How does a small helical binder grip a surface with few large hydrophobic side chains? This site on a pentapeptide repeat-containing protein from Actinomycetota is mostly loops, rich in small and polar residues, with an aromatic pair, W93 and Y94, and scattered charges.

Target: MRSYKLLAVTAAGLLALSGCATAGSDTPNAQEGSVVNGCKIQPNTDCKGAKLAGADLHDANLSGANLEGADLTGTNLMSSNLTNANLSGAKVWYTDLQSADLTGAKTTGAEFANANLIHATCPDGSEAVNSQCPNV

Starting 71-residue minibinder: DEESLEDYSEEELEEFREIMSEMAPVFENLEEEAEEKGLSDEELKEKYKKFLYRHKFFFSNKEFRMFLAAL

This is the structural model for those sequences.
């Protein structure tokens, strides 16, 4: 069991890649068209089962996206557009959905635990009350 | 400067283990990103801190301090 006190990544050393092509630092920011763990961040994207835990997707447009079974643990979806998204079976634990628009989203079997829904629009189009939506 | 997990009781550490287990997917993804991008230990630690401060309100004050102590 390795705690977070030490990452052994330093022992791996940077393998000598010829040239400076290692600069592909992807930001976790929700820039449209970017890819996060195989999920392209755009409307109507197919990200079924995507591993999005801890990703920063604030302001992302994921309208109509298939997020069935996705892991959204600790994901920042503040102010995102999730209208008509499929969140069926998704894990929505400690997920920041403040001011997100969930109008028309499918949430069947989704696990909403400790999600932040302050100012969110719920799947039925109502505004969340006390950080809660009717079907979550 | 930082608190150590040694400062906490076994009961507190067991409770912390539970929330650490729930958050494990986050830390696993951050570690994978760090490996792919060749981030230093310091850069990874800063990503952990950035996540924790952004999500501070999800945790009790004690849980938050224990997360920081685990870094």
């Amino acid at each position: 069991m390795r705690s977070y006190k030490l990452l052994a990544v330093t022992a791996a050393g940077l393998l000598a890649l010829s040239g400076c092509a290692t600069a592909g630092s992807d930001t976790p920011n929700a820039q449209e068209g970017s890819v996060v763990n195989g999920c392209k961040i755009q409307p109507n994207t197919d990200c079924k089962g995507a591993k999005l835990a801890g990703a920063d997707l604030h302001d992302a447009n994921l309208s109509g996206a298939n997020l069935e079974g996705a892991d959204l643990t600790g994901t920042n979806l503040m102010s995102s557009n999730l209208t008509n998204a499929n969140l069926s079976g998704a894990k929505v634990w400690y997920t920041d959905l403040q001011s997100a628009d969930l109008t028309g989203a499918k949430t069947t079997g989704a696990e909403f635990a400790n999600a932040n829904l302050i100012h969110a629009t719920c799947p039925d189009g109502s505004e969340a009350v006390n950080s809660q939506c009717p079907n979550v | 400067d930082e608190e150590s997990l040694e400062d906490y009781s076994e009961e507190e550490l067991e409770e912390f283990r539970e929330i650490m287990s729930e958050m494990a997917p986050v830390f696993e993804n951050l570690e994978e990103e760090a490996e792919e991008k060749g981030l230093s230990d310091e850069e990874l630690k800063e990503k952990y801190k950035k996540f924790l401060y952004r999500h501070k309100f999800f945790f009790s004050n004690k849980e938050f301090r224990m997360f920081l102590a685990a870094l």

Initially, the binder's helix 1 lies against the target's W93, Y94, A53, G54 and T73, while helix 2 reaches D56, G74 and the loops around D96 and N116. All structures here are predicted, and the effect of each change is inferred from a computed assessment of the interface, not measured. Each round is compared with the parent sequence, the best design up to that point.

## Round 1: F51N

F51N, in helix 2, underperforms by a wide margin in silico and is dropped. The phenylalanine covers the target's G54 and G74, whereas asparagine only grazes G54. Glycines leave backbone exposed, which a flat ring probably covers better than a small amide. The binder also moves, and a new salt bridge from its E32 to the target's K51 does not rescue it.

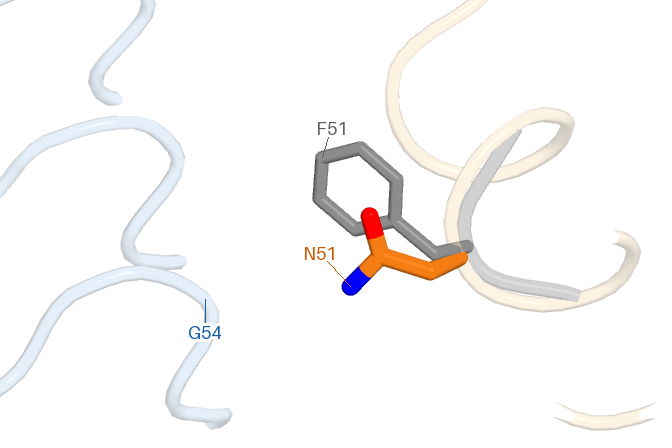
F51N near target G54, with the old binder overlaid on the new pose; the old side chain is gray, the new one orange and target residues blue. The close-ups each come from a single predicted structure, whose polar contacts are dashed; the text follows the consensus of the predictions, so the two can differ.

## Round 2: E35L, D41E, L71E

Together, E35L, D41E and L71E underperform in silico, so the parent sequence stays. The new leucine in helix 1 reaches the target's L17, position 41 loses faint contacts with V9 and T10, and E71 brushes K5 and A8. These peripheral exchanges do not explain the decline.

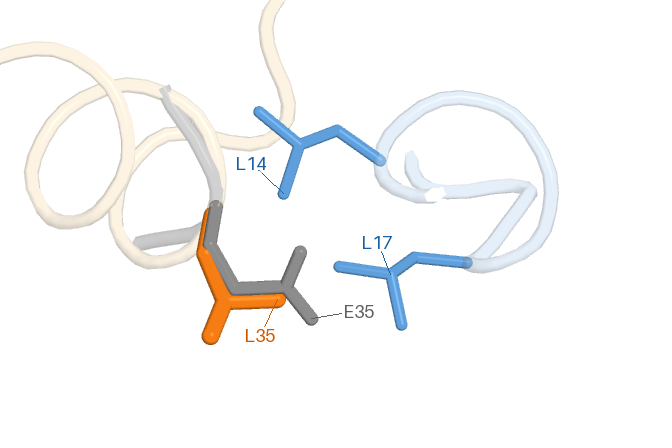
E35L beside target L14 and L17, old binder overlaid.

## Round 3: K37H

K37H performs on a par with the parent sequence in silico and is not adopted. Neither side chain at this helix 1 position holds a lasting contact with the target, which may explain the indifference.

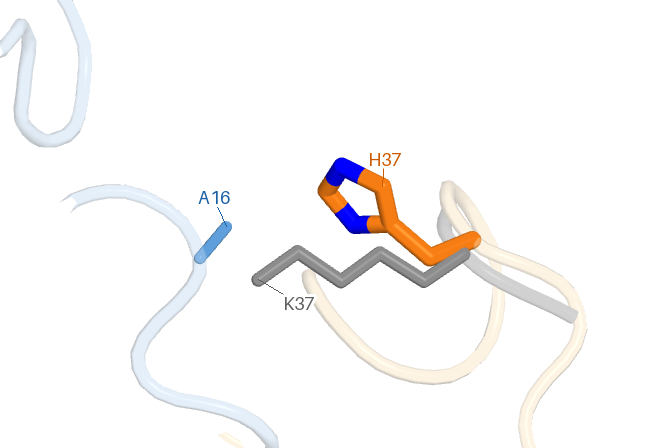
K37H with target A16, old binder overlaid.

## Round 4: E22A, R54K, A70I

The set E22A, R54K and A70I underperforms sharply in silico and is discarded. Alanine at 22 still touches the target's W93 but gives up both packing and a hydrogen bond with Y94. Lysine at 54, although positive, fails to keep arginine's salt bridge to the target's D56. Position 70 loses a light touch on Y4. The blame cannot be apportioned.

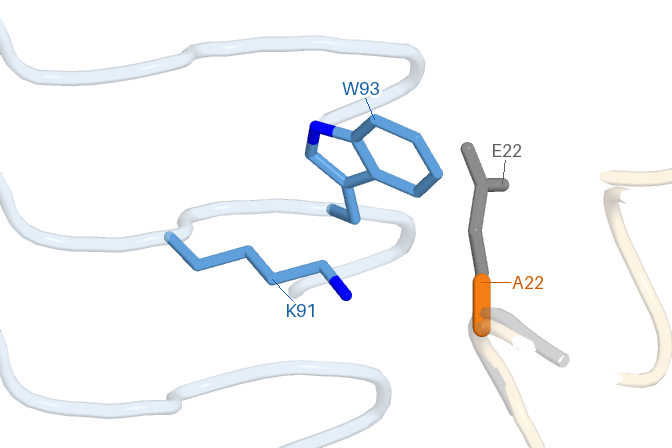
E22A near target K91 and W93, old binder overlaid.

## Round 5: R54Y

With R54Y alone, the design heavily underperforms in silico, and arginine stays. R54, in helix 2, pairs with the target's D56 and rests against N76; tyrosine merely skims D96. The likely cost is the loss of a long, positive side chain suited to that carboxylate.

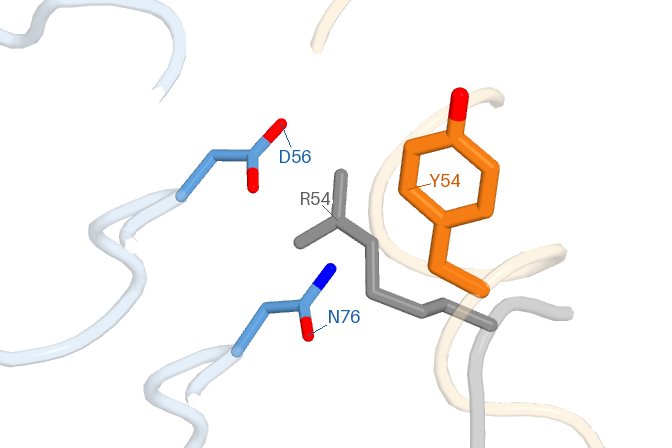
R54Y with target D56 and N76.

## Round 6: E31Q, E33I, L44F

Combining E31Q, E33I and L44F yields a design that underperforms in silico and is set aside. On helix 1, position 31 trades the target's L7 for S18, and I33 finds A23; F44 makes no lasting contact. The repositioned binder loses its M20 contact with the target's Y4 and its F59 contact with Y94, perhaps outweighing the gains.

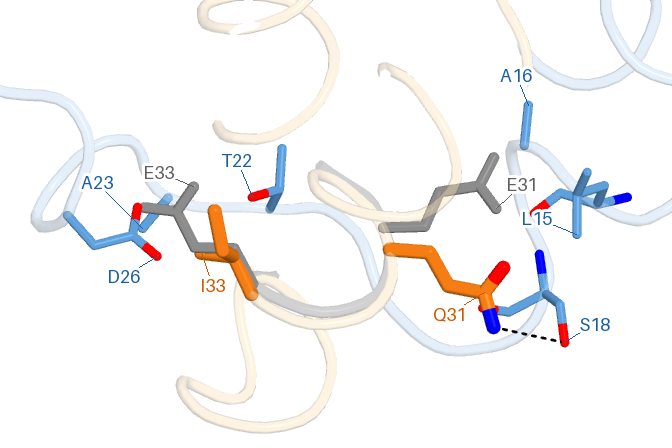
E31Q and E33I among target L15, A16, S18, T22, A23 and D26, old binder overlaid.

## Round 7: N29R

N29R underperforms in silico, leaving the parent sequence intact. This helix 1 asparagine hydrogen-bonds to the target backbone at K51 and A53. Arginine bonds to the backbone at A53 and G54 and lies against L52 and A55, but the binder's R54 loses its salt bridge and M20 leaves the target's Y4. The longer side chain may win local contacts by displacing the binder.

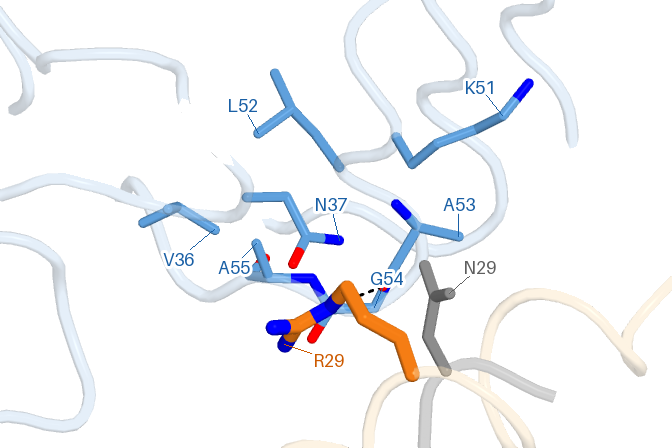
N29R with target V36, N37 and K51 through A55.

## Round 8: H55N

H55N outperforms in silico and becomes the new parent sequence. Histidine, in helix 2, touches the target's G74 and hydrogen-bonds to its backbone; asparagine hardly reaches it. As the binder resettles, E32 pairs with the target's K51 and M20 meets L6, while F58 leaves N114 and F59 leaves Y94. The smaller residue may allow a better overall seating, though the contacts alone do not establish why.

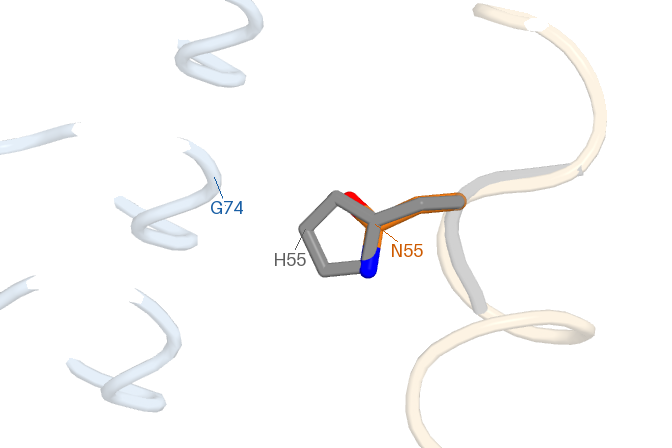
H55N beside target G74, old binder overlaid.

## Round 9: L44F, Y48F, R54Q

L44F, Y48F and R54Q, all in helix 2, underperform severely in silico and are rejected. The complex is too uncertain for new contacts to be read. In the parent sequence, Y48 lies against the target's Y4 and L6, and R54 pairs with D56. Neutral glutamine cannot form that salt bridge, a plausible but unisolated cause.

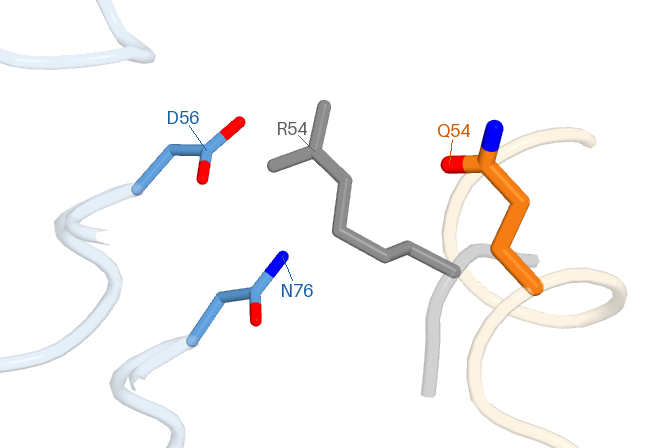
R54Q with target D56 and N76.

## Round 10: L5N, F16E, K45E

The variant carrying L5N, F16E and K45E underperforms in silico and goes no further. Positions 5 and 16 lose glancing contacts with the target's V9, and position 45 stays uninvolved. The E32 salt bridge to the target's K51 also disappears, which could contribute.

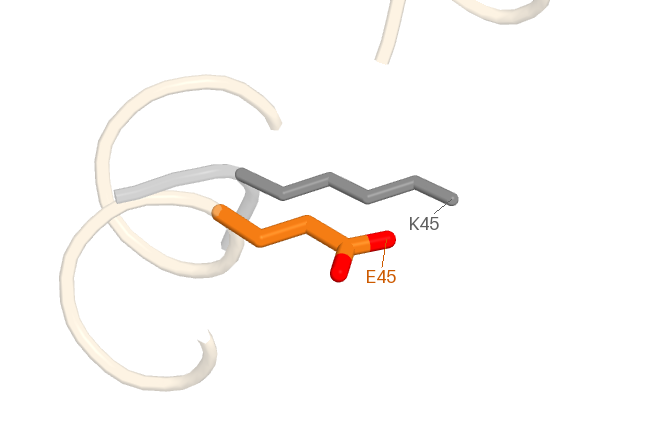
K45E, old binder overlaid, with no target residue near enough to draw.

## Round 11: L5F

On its own, L5F underperforms in silico, so leucine is retained. This residue, in the binder's N-terminal loop, only brushes the target's V9, and phenylalanine finds no stable partner. So small a contact change offers little explanation.

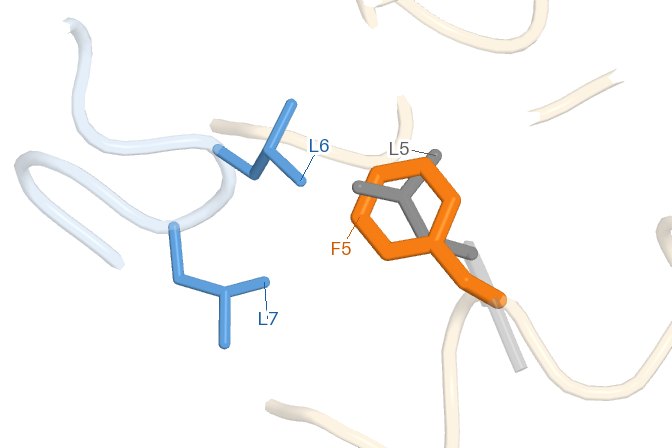
L5F near target L6 and L7, old binder overlaid.

## Round 12: R17E, E46A, A70F

For R17E, E46A and A70F, the result is marked underperformance in silico, and none is kept. E17 grazes the target's R2 and S3, position 46 leaves T22, and position 70, in helix 3, loses light contacts with Y4, L6 and V9. The binder's M20 leaves L6 as F59 regains Y94. Nothing here clearly accounts for so large a drop.

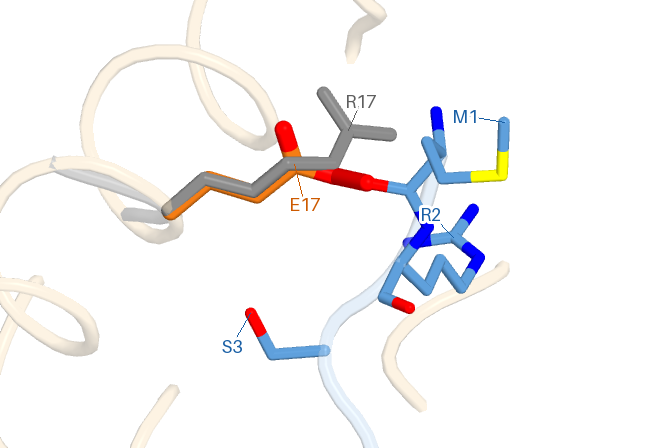
R17E with target M1, R2 and S3, old binder overlaid.

## Round 13: R54E

R54E strongly underperforms in silico and is abandoned. The salt bridge to the target's D56 vanishes, and glutamate, which should be repelled by aspartate, holds no contact. The binder's F58 and F59 recover N114 and Y94 without making up the loss. As with tyrosine, removing the charge pair seems costly.

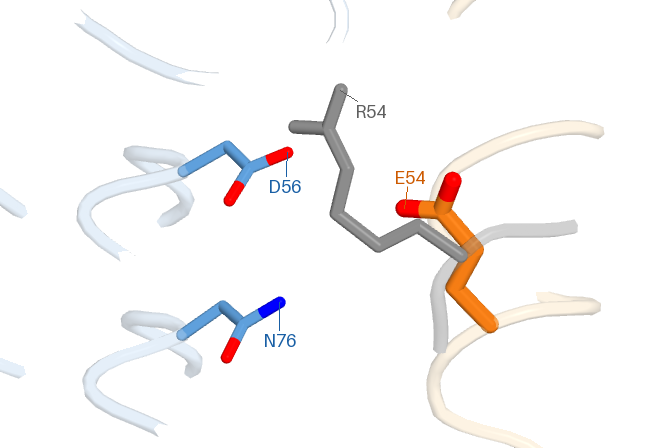
R54E with target D56 and N76.

## Round 14: R17N, D41Q, L71W

Introducing R17N, D41Q and L71W makes the design underperform badly in silico; the parent sequence stands. L71, at the binder's C-terminus, rests on the target's Y4 and L6, but the bulkier tryptophan settles nowhere, and M20 also loses L6. Position 17 gains a faint contact with V9, while 41 loses one with R2. Lost hydrophobic packing may contribute, but no change is isolated.

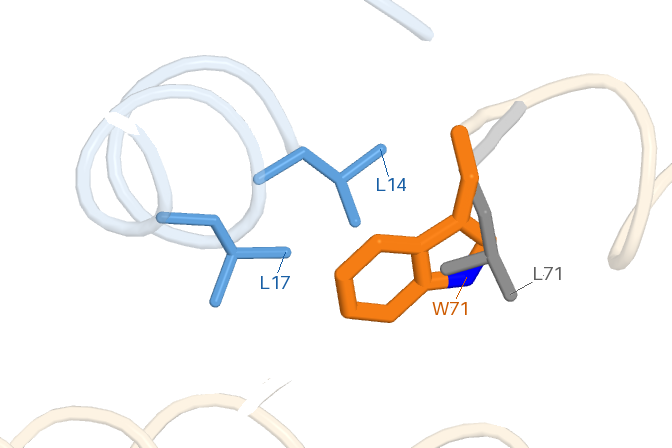
L71W near target L14 and L17, old binder overlaid.

## Round 15: V26L, E42I, F58H

V26L, E42I and F58H together underperform drastically in silico and are not carried forward. No reliable placement emerges. In the parent sequence, V26 fits against the target's A53, G54 and T73, F58 spans Y94, T95, D96 and N116, and E42 has no steady partner. Leucine might crowd the first patch, or the smaller, more polar histidine might cover the second poorly.

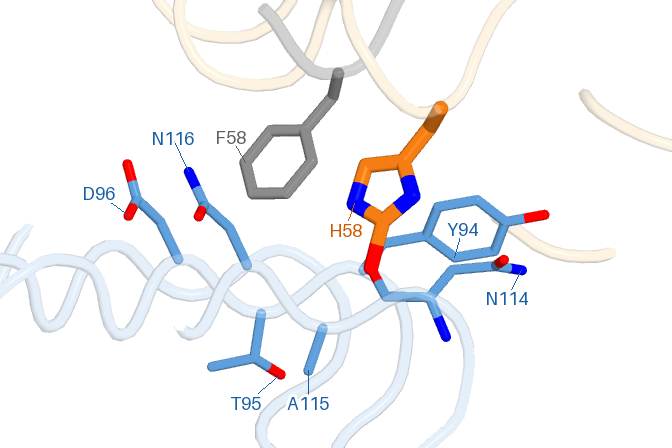
F58H with target Y94, T95, D96, N114, A115 and N116.

## Round 16: F16M, Y48E, L71I

F16M, Y48E and L71I roughly match the parent sequence in silico and are not taken up. Positions 48 and 71 both release the target's Y4 and L6, I71 just reaches K5, and position 16 leaves V9. These contacts with the target's N-terminus therefore look dispensable, which weakens lost packing as an explanation for round 14.

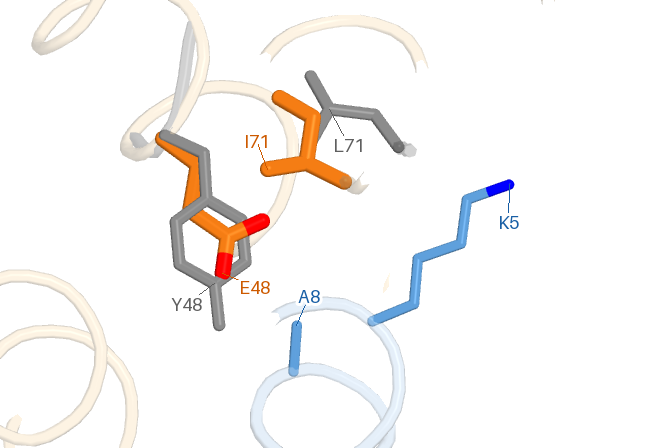
L71I and Y48E with target K5 and A8, old binder overlaid.

## Round 17: M20Y, E32K, K50E

With M20Y, E32K and K50E, the design underperforms in silico, and all three are dropped. Tyrosine replaces methionine's packing against the target's L6 and T10 with a slight touch on L7. Charge reversal at 32 exchanges the K51 salt bridge for a hydrogen bond to the target's N37, and position 50 stays unengaged. Either loss could matter.

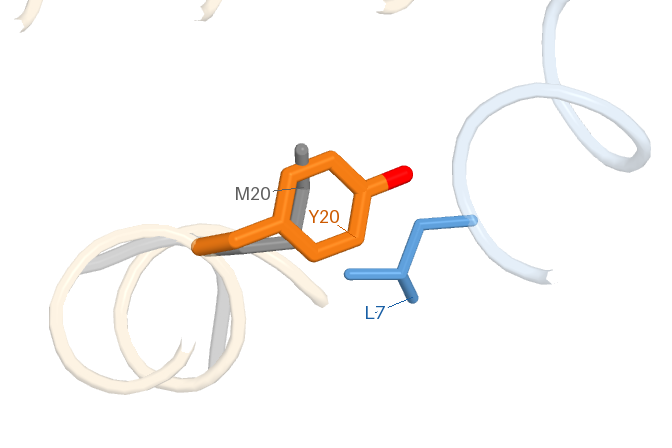
M20Y beside target L7, old binder overlaid.

## Round 18: I19L, E22I, Y48I

I19L, E22I and Y48I outperform the parent sequence in silico and are all kept. In helix 1, leucine preserves position 19's contact with the target's Y94, and isoleucine at 22 lies against W93 and Y94 without glutamate's hydrogen bond. I48 leaves the target's Y4 and L6, M20 leaves L6, and F59 returns to Y94. A more hydrophobic cover for the aromatic pair is a reasonable explanation, though no single change can be credited.

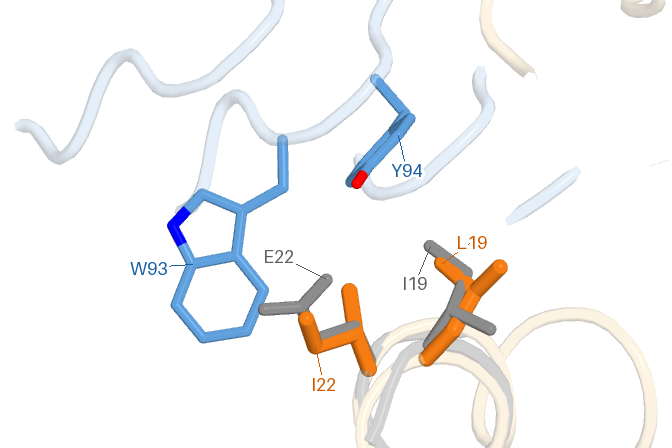
E22I and I19L with target W93 and Y94, old binder overlaid.

## The resulting design

The best design carries I19L, E22I, Y48I and H55N. It outperforms the start in silico, with a confidently predicted interface.

Final sequence: DEESLEDYSEEELEEFRELMSIMAPVFENLEEEAEEKGLSDEELKEKIKKFLYRNKFFFSNKEFRMFLAAL

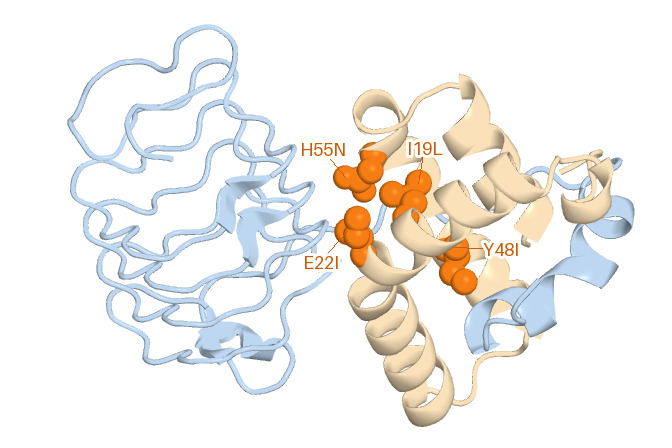
The whole final complex, with the target pale blue, the binder pale orange and side chains that differ from the start as orange spheres.

The predictions favor hydrophobic side chains around the target's W93 and Y94, supplied by the binder's L19, I22, M23, F58 and F59. F58 also extends to T95, D96 and N116, which F57 touches too. Over the target's glycines, the favored arrangement is compact V26 against A53, G54 and T73, with aromatic F51 covering G54 and G74. Nearby, asparagine is preferred to histidine at 55 and to arginine at 29, where it bonds to the target's A53 backbone.

Among the charges, the models favor an acidic residue at 32 facing the target's K51, although that position is never changed alone. They also favor arginine at 54: every design replacing it fares much worse, even though its D56 salt bridge is not among the final model's steady contacts. The predictions argue against replacing R54, putting a small polar residue at 51, or changing V26 and F58 together, and they show no consistent reward for contacts with the target's N-terminal stretch.